# Reading a nanobody interface on a DUF86 protein

The target is a bacterial DUF86 domain-containing protein: MQNSDRVSKGIADILDAQAEMRNILSVGKEAFLSDRKNSLAVKYLLIEAVEAIADVCQHLLAKTKGVACSGYVDCIVKAGANGIIRPELANKLRKLADLRNSLIHRYWIINDEELFAQCGNNMGDFSDFVRQIGKV

The starting binder is a nanobody, numbered sequentially along its chain: QVQLQESGGGLVQAGGSLRLSCAASGSGGRILFTDWDRQAPGKQRELVATITTNGGAFYADSVKGRFTISRDNAKNTVYLQMNSLKPEDTAVYYCNALIRIRPGDKGLYWGQGTQVTVSS

Folding the sequences together gives this model.
């Protein structure tokens, strides 16, 4: 039995989550805020995307650099530090991983307007991640 | 084999307009979204606009009200209409698309880019 393409599965998960998030966010801010199902769906999709990104980072660090990481933030930070992705993207994705941790542990309640803004500002970062790891 | 080709770039005076095209060829698949990105010299690549399958659109703040993304499904082409152009819009513009070739088989595709230069 082999683990023939953990990266391909991770990429598929990232792209699936991204496509659904884009559909939800592209209705516009007012429409997004008018239905609580939108914010719940986007929170779930963000968590899925960050986890898939971190899983890809962990795999690539181990396979190509011999570097271990633990936890979503650590794996993303180390992916930037070890050249898996550019430092600028790593910093943006680290902030998304911090948001994911906040959503899971409920350290504070992000309001739906802030969620819309954060996800909108990072809308292109998932595609950028997939593009950058394709060069490794 | 999916190929994306940008066209419509060029030199234009500030205040002018250009229309970029992103044509998809060789595809039997369904386009899930299409992005226009841009990258100016010495700057990071940034998302300019996106359009989804249902025609929803999202724009970067720097281009809202000036740029419009649209799609012609019959021609399998996505357009970026750029009005009221400013020198800071000078960049190479790239289209990217997420395309599902068949169930369970999707990929991100990108073009080679087209230069837009806005002079005073």

Every structure and binding outcome here is a computer prediction rather than a measurement.

## CDR1 and CDR2 around target Arg22

The starting design is our incumbent, the best so far. Its Phe33 rests on target Gln18, Ala19 and Arg22, and its Phe58 on target Phe116, Gly120 and Met123. Do F33P and F58L together do anything to binding?

Result: Yes, they greatly weaken predicted binding. The mutant cannot be placed reliably on the target, perhaps because both aromatic surfaces are gone and proline constrains the backbone.

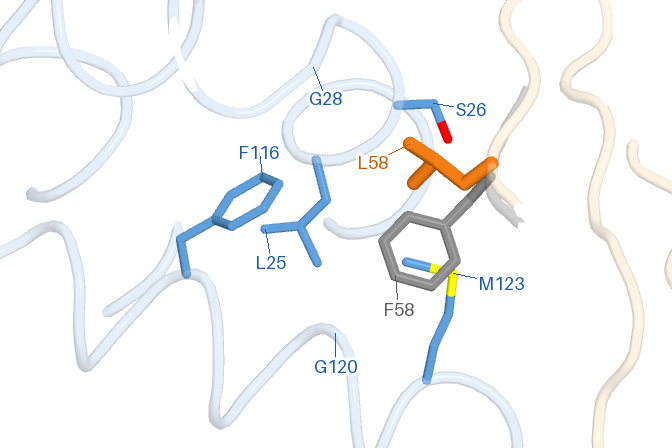
F58L overlaid on the incumbent's pose, with the old side chain gray, the new one orange, and target residues including Phe116, Gly120 and Met123 blue. The close-ups each come from a single predicted structure, whose polar contacts are dashed; some don't hold up in repeat predictions, and the text doesn't count them.

Binder Thr52 touches target Arg22 and Asn23, sharing the arginine with Phe33. How would you describe the impact of F33Y with T52G?

Result: Strongly negative, the model predicts, with no dependable binding geometry. Tyrosine's hydroxyl may be hard to bury, or glycine may remove useful packing.

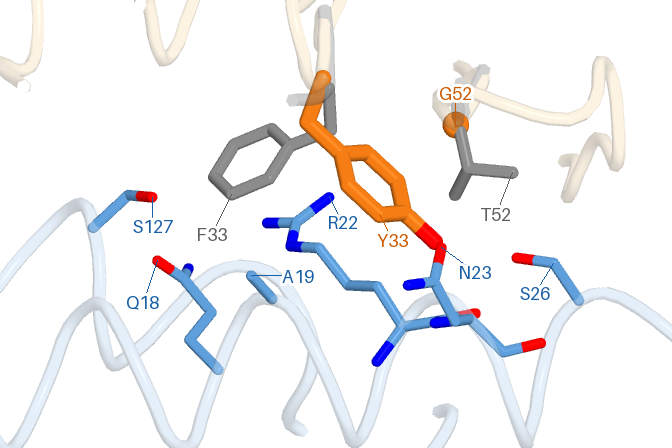
F33Y and T52G overlaid on the incumbent's pose near target Gln18, Ala19, Arg22 and Asn23.

Take the same neighbours of target Arg22. Does the nanobody bind better with a larger ring and no threonine hydroxyl, through F33W and T52V?

Result: No, predicted binding is worse. Trp33 keeps the old ring's partners, but Val52 trades target Asn23 for Ser26, and binder Phe58 loses target Met123. That lost hydrophobic contact may explain the decline.

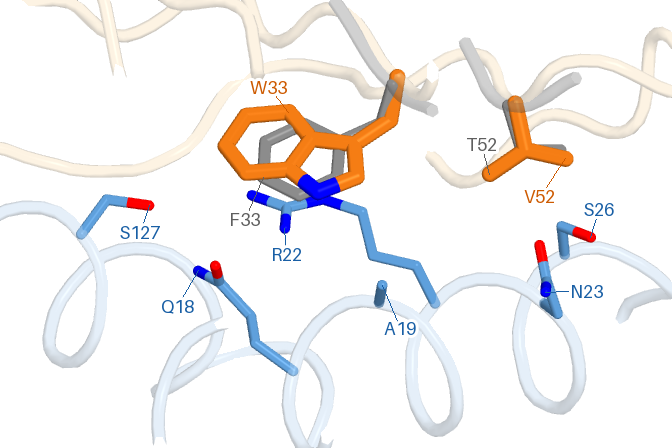
F33W and T52V with target Gln18, Ala19, Arg22, Asn23 and Ser26.

Binder Asp35 forms a salt bridge with target Arg22, which Phe33 also touches. Could F33Y with D35Q give a tighter hold?

Result: No, the expected hold is much looser, and the binder's position is uncertain. Glutamine can hydrogen-bond but lacks aspartate's charge, a plausible cost that we cannot separate from the tyrosine's effect.

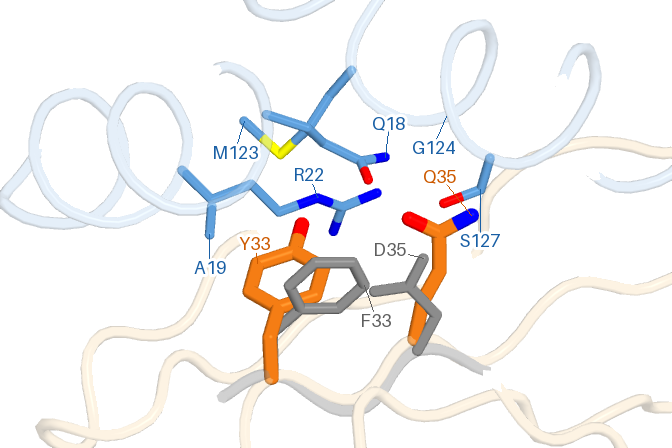
F33Y and D35Q overlaid on the incumbent's pose beside target Gln18, Ala19 and Arg22.

## The Met123 patch and the polar rim

Binder Ala57 grazes target Ser26, while Phe58 covers target Phe116, Gly120 and Met123. Is binding preserved with A57I and F58L?

Result: No, it is predicted to be reduced. Ile57 still only brushes Ser26, Leu58 now meets target Leu25 and Ser26, and binder Leu47 loses Met123. Again, a decline accompanies lost contact with that methionine, suggesting it matters.

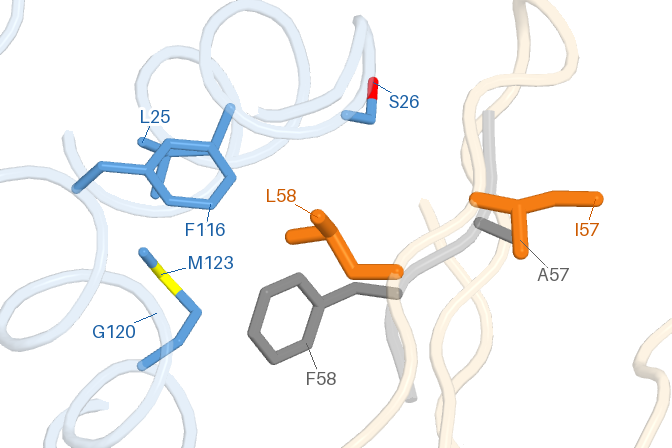
A57I and F58L with target Leu25, Ser26, Phe116, Gly120 and Met123.

Binder Gly56 skims target Ser26, and Lys106 in CDR3 makes a salt bridge with target Asp16. Do G56Y and K106G change binding at all?

Result: Yes, computed binding weakens sharply, leaving no trustworthy contacts to inspect. Glycine cannot replace the lysine's charge, and tyrosine may strain a loop shaped around Gly56.

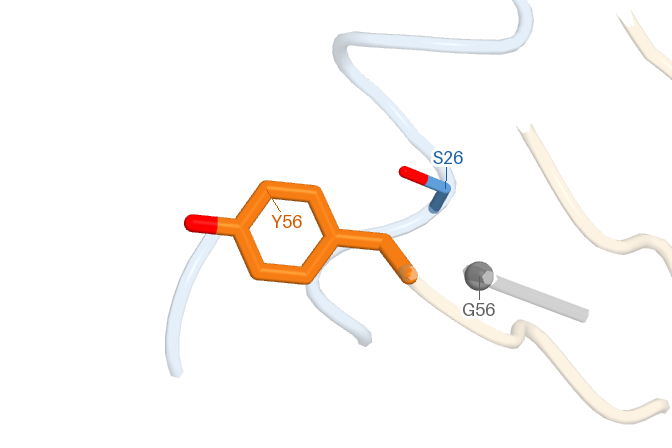
G56Y beside target Ser26.

Return to Gly56, near target Ser26, and Phe58, on the target's Met123 patch. What impact would you expect from G56L with F58S?

Result: A very negative one, in the prediction, and no clear placement emerges. Small, polar serine probably leaves the hydrophobic patch uncovered, although Leu56 could also contribute.

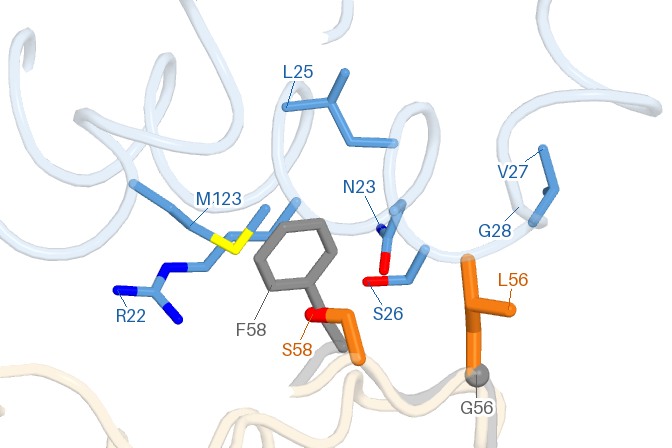
G56L and F58S overlaid on the incumbent's pose near target Leu25, Ser26 and Met123.

F58D puts an acid where the ring meets that patch, and K106R keeps a positive charge opposite target Asp16. Does this mutant bind better?

Result: No, it is modelled as far worse, with an uncertain orientation. Burying a carboxylate against nonpolar atoms is a likely penalty, and arginine may not reproduce lysine's geometry.

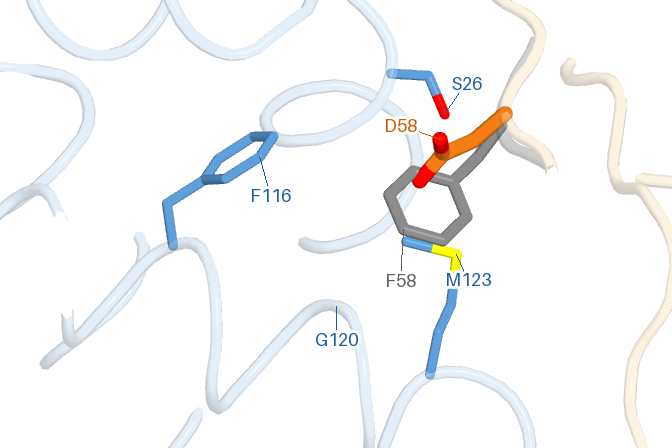
F58D overlaid on the incumbent's pose against target Phe116, Gly120 and Met123.

## Polar partners and CDR3 leucines

Binder Leu98 lies against target Leu15, while Asp35 pairs with target Arg22. Could D35S and L98T tighten the hold?

Result: No, the predicted hold is far looser, without a reliable complex. Serine gives up the charge and threonine offers less hydrophobic surface, so either could be responsible.

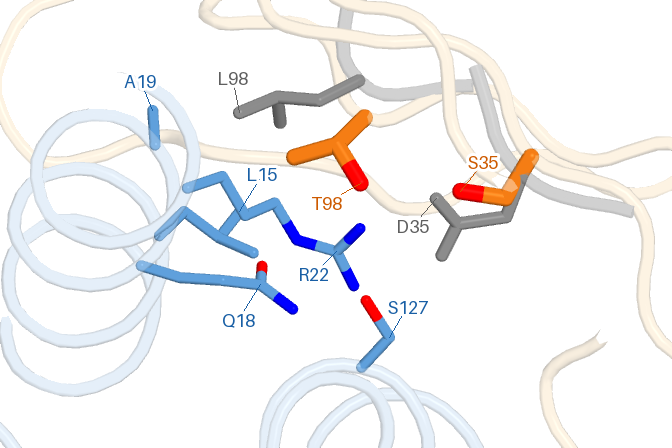
D35S and L98T overlaid on the incumbent's pose near target Leu15 and Arg22.

Binder Thr50 hydrogen-bonds to target Arg22, and Phe58 occupies the Met123 patch. Does binding hold up with T50R and F58W?

Result: No, computed binding falls steeply, and the arrangement is unresolved. Arg50 would bring a bulky positive group toward the target's arginine, a plausible conflict, though this pair cannot reveal what tryptophan does alone.

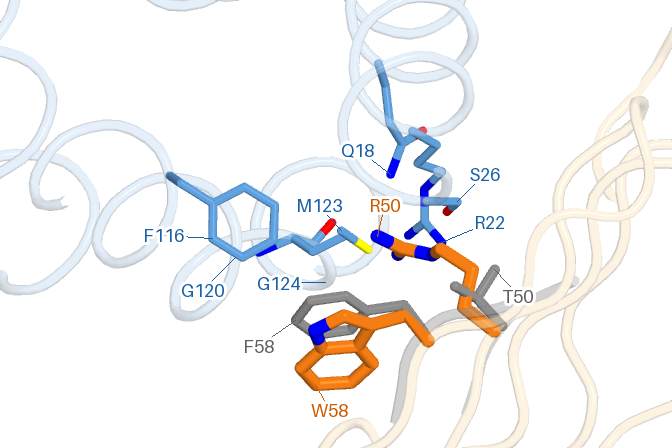
T50R and F58W overlaid on the incumbent's pose near target Arg22, Phe116 and Met123.

Binder Leu108 sits against target Ser127 and Val130, and Thr52 against target Arg22 and Asn23. Do T52I and L108F make any difference?

Result: Yes, they severely weaken predicted binding, and no convincing fit appears. Both substitutions add bulk, possibly where there is little room.

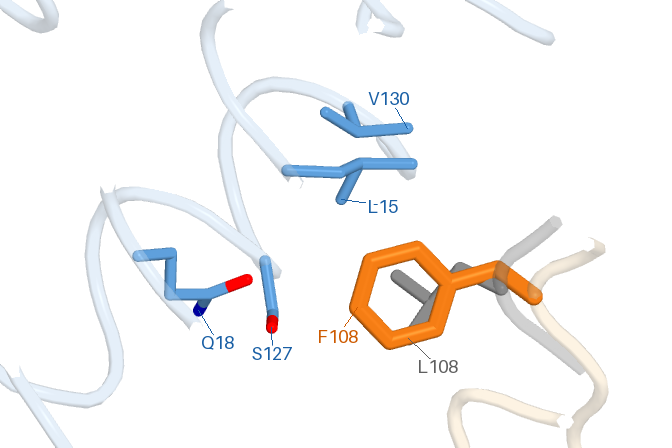
L108F overlaid on the incumbent's pose beside target Leu15, Ser127 and Val130.

## Along the target helix from Gln18 to Ser26

Consider Thr52, touching target Arg22 and Asn23, together with Gly56, just reaching target Ser26. How would you judge T52L with G56P?

Result: Heavily negative for modelled binding, with no secure placement. Leucine removes a hydroxyl beside polar residues, while proline may forbid the backbone shape glycine allows.

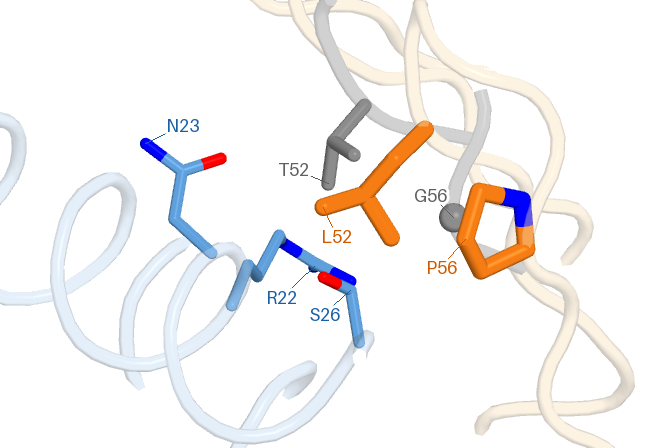
T52L and G56P with target Arg22, Asn23 and Ser26.

Binder Phe33 and Thr52 both lean on target Arg22. Is binding better when F33Y is paired with T52I?

Result: No, it is predicted to be far worse, and the contacts cannot be trusted. Each substitution has appeared in another poor mutant, suggesting a sensitivity to shape and polarity here, but neither is tested alone.

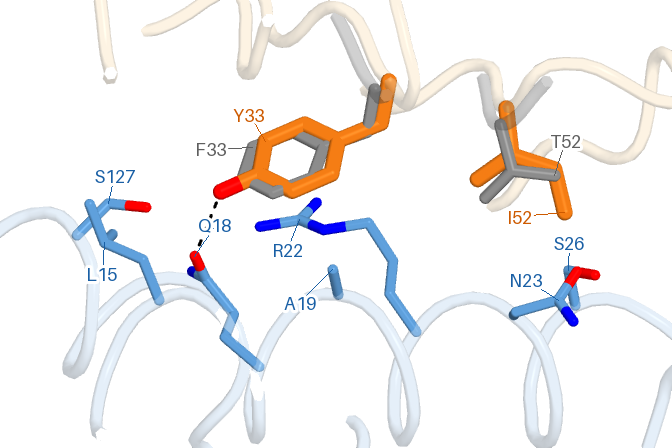
F33Y and T52I with target Gln18, Ala19, Arg22 and Asn23.

D35E lengthens the acid paired with target Arg22, while T53R alters a binder residue with no lasting target contact. Could they strengthen the grip?

Result: No, the computed grip is much weaker, with no settled geometry. The salt bridge may require aspartate's shorter reach, or the new arginine may disturb CDR2.

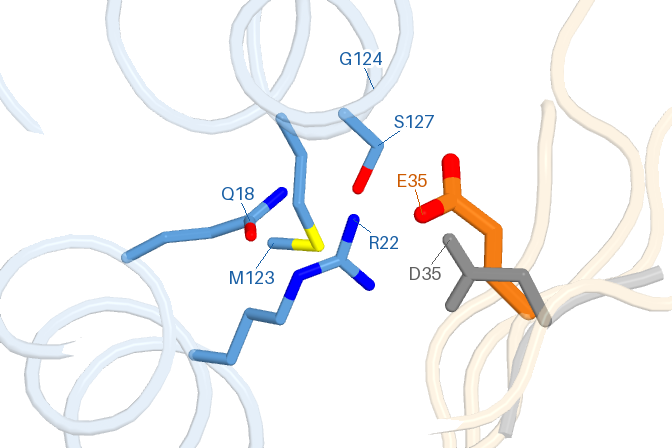
D35E overlaid on the incumbent's pose near target Gln18 and Arg22.

Binder Gly56 and Ala57 make only glancing contact with target Ser26. Is binding preserved with G56K and A57S?

Result: No, it is greatly reduced in the model, which cannot place the binder with confidence. Every mutant replacing Gly56 fares badly, hinting that the loop needs glycine's flexibility, although each carries a second substitution.

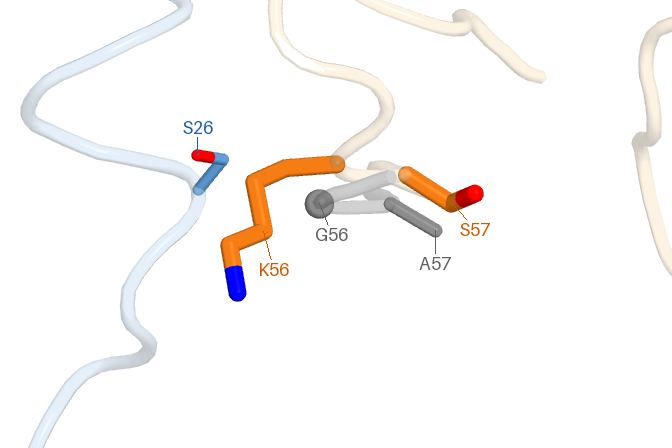
G56K and A57S beside target Ser26.

Stay with Ala57, at the edge of target Ser26, and add CDR3's Pro103, which has no consistent target partner. Do A57T and P103G do anything to binding?

Result: Yes, they strengthen predicted binding, and this mutant replaces the starting design as incumbent. Thr57 still only grazes Ser26 and Gly103 gains no stable partner, so these contacts do not explain the gain. A freer CDR3 backbone is one possibility.

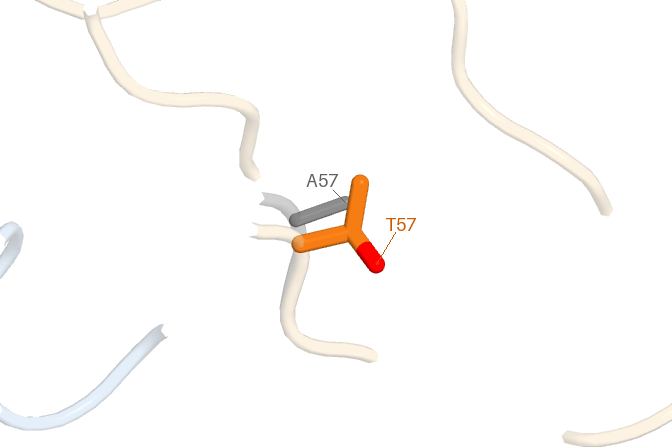
A57T, with no target residue close enough to be drawn.

In this incumbent, Thr53 makes no regular target contact and Phe58 meets target Phe116, Gly120 and Met123. What is the impact of adding T53A and F58W?

Result: Positive, by prediction, and the mutant becomes the incumbent. Ala53 has no lasting partner and Trp58 retains only Met123, so the contacts offer no clear explanation. The broader ring may cover methionine well, but alanine could also contribute. Tolerance of tryptophan here points toward T50R as the earlier problem, although the backgrounds differ.

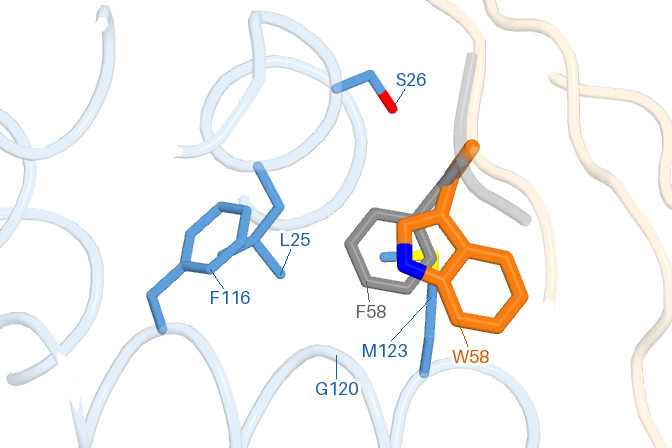
F58W with target Leu25, Ser26, Phe116, Gly120 and Met123.

## The whole interface

The best design carries T53A, A57T, F58W and P103G: QVQLQESGGGLVQAGGSLRLSCAASGSGGRILFTDWDRQAPGKQRELVATITANGGTWYADSVKGRFTISRDNAKNTVYLQMNSLKPEDTAVYYCNALIRIRGGDKGLYWGQGTQVTVSS

It is predicted to bind far better than the start, with moderate confidence in the interface. Its framework also has new contacts: Gln44 hydrogen-bonds to target Lys92, Leu47 reaches target Gly124, and Trp110 rests against target Arg131.

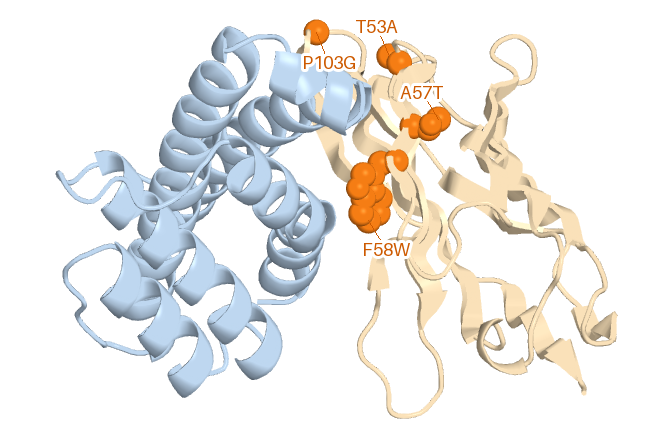
The final complex, with the target pale blue, the binder pale orange, and side chains that differ from the start as orange spheres.

What, then, does this target want? The predictions favor surrounding its Arg22 with binder Asp35 for charge, Thr50 for a hydrogen bond, and Phe33 and compact Thr52 for packing. At target Met123, they favor an aromatic residue at binder position 58, supported by Leu47. In CDR3, the favored design keeps Leu98 on target Leu15, Leu108 on target Ser127 and Val130, and Lys106 paired with target Asp16.

The predictions argue against altering Arg22's partners, placing a small polar or acidic residue at position 58, or replacing Gly56. Because the substitutions all come in pairs, these preferences remain inferences. Both predicted gains keep the salt bridges and an aromatic ring at 58 while changing loop residues that have little direct contact with the target.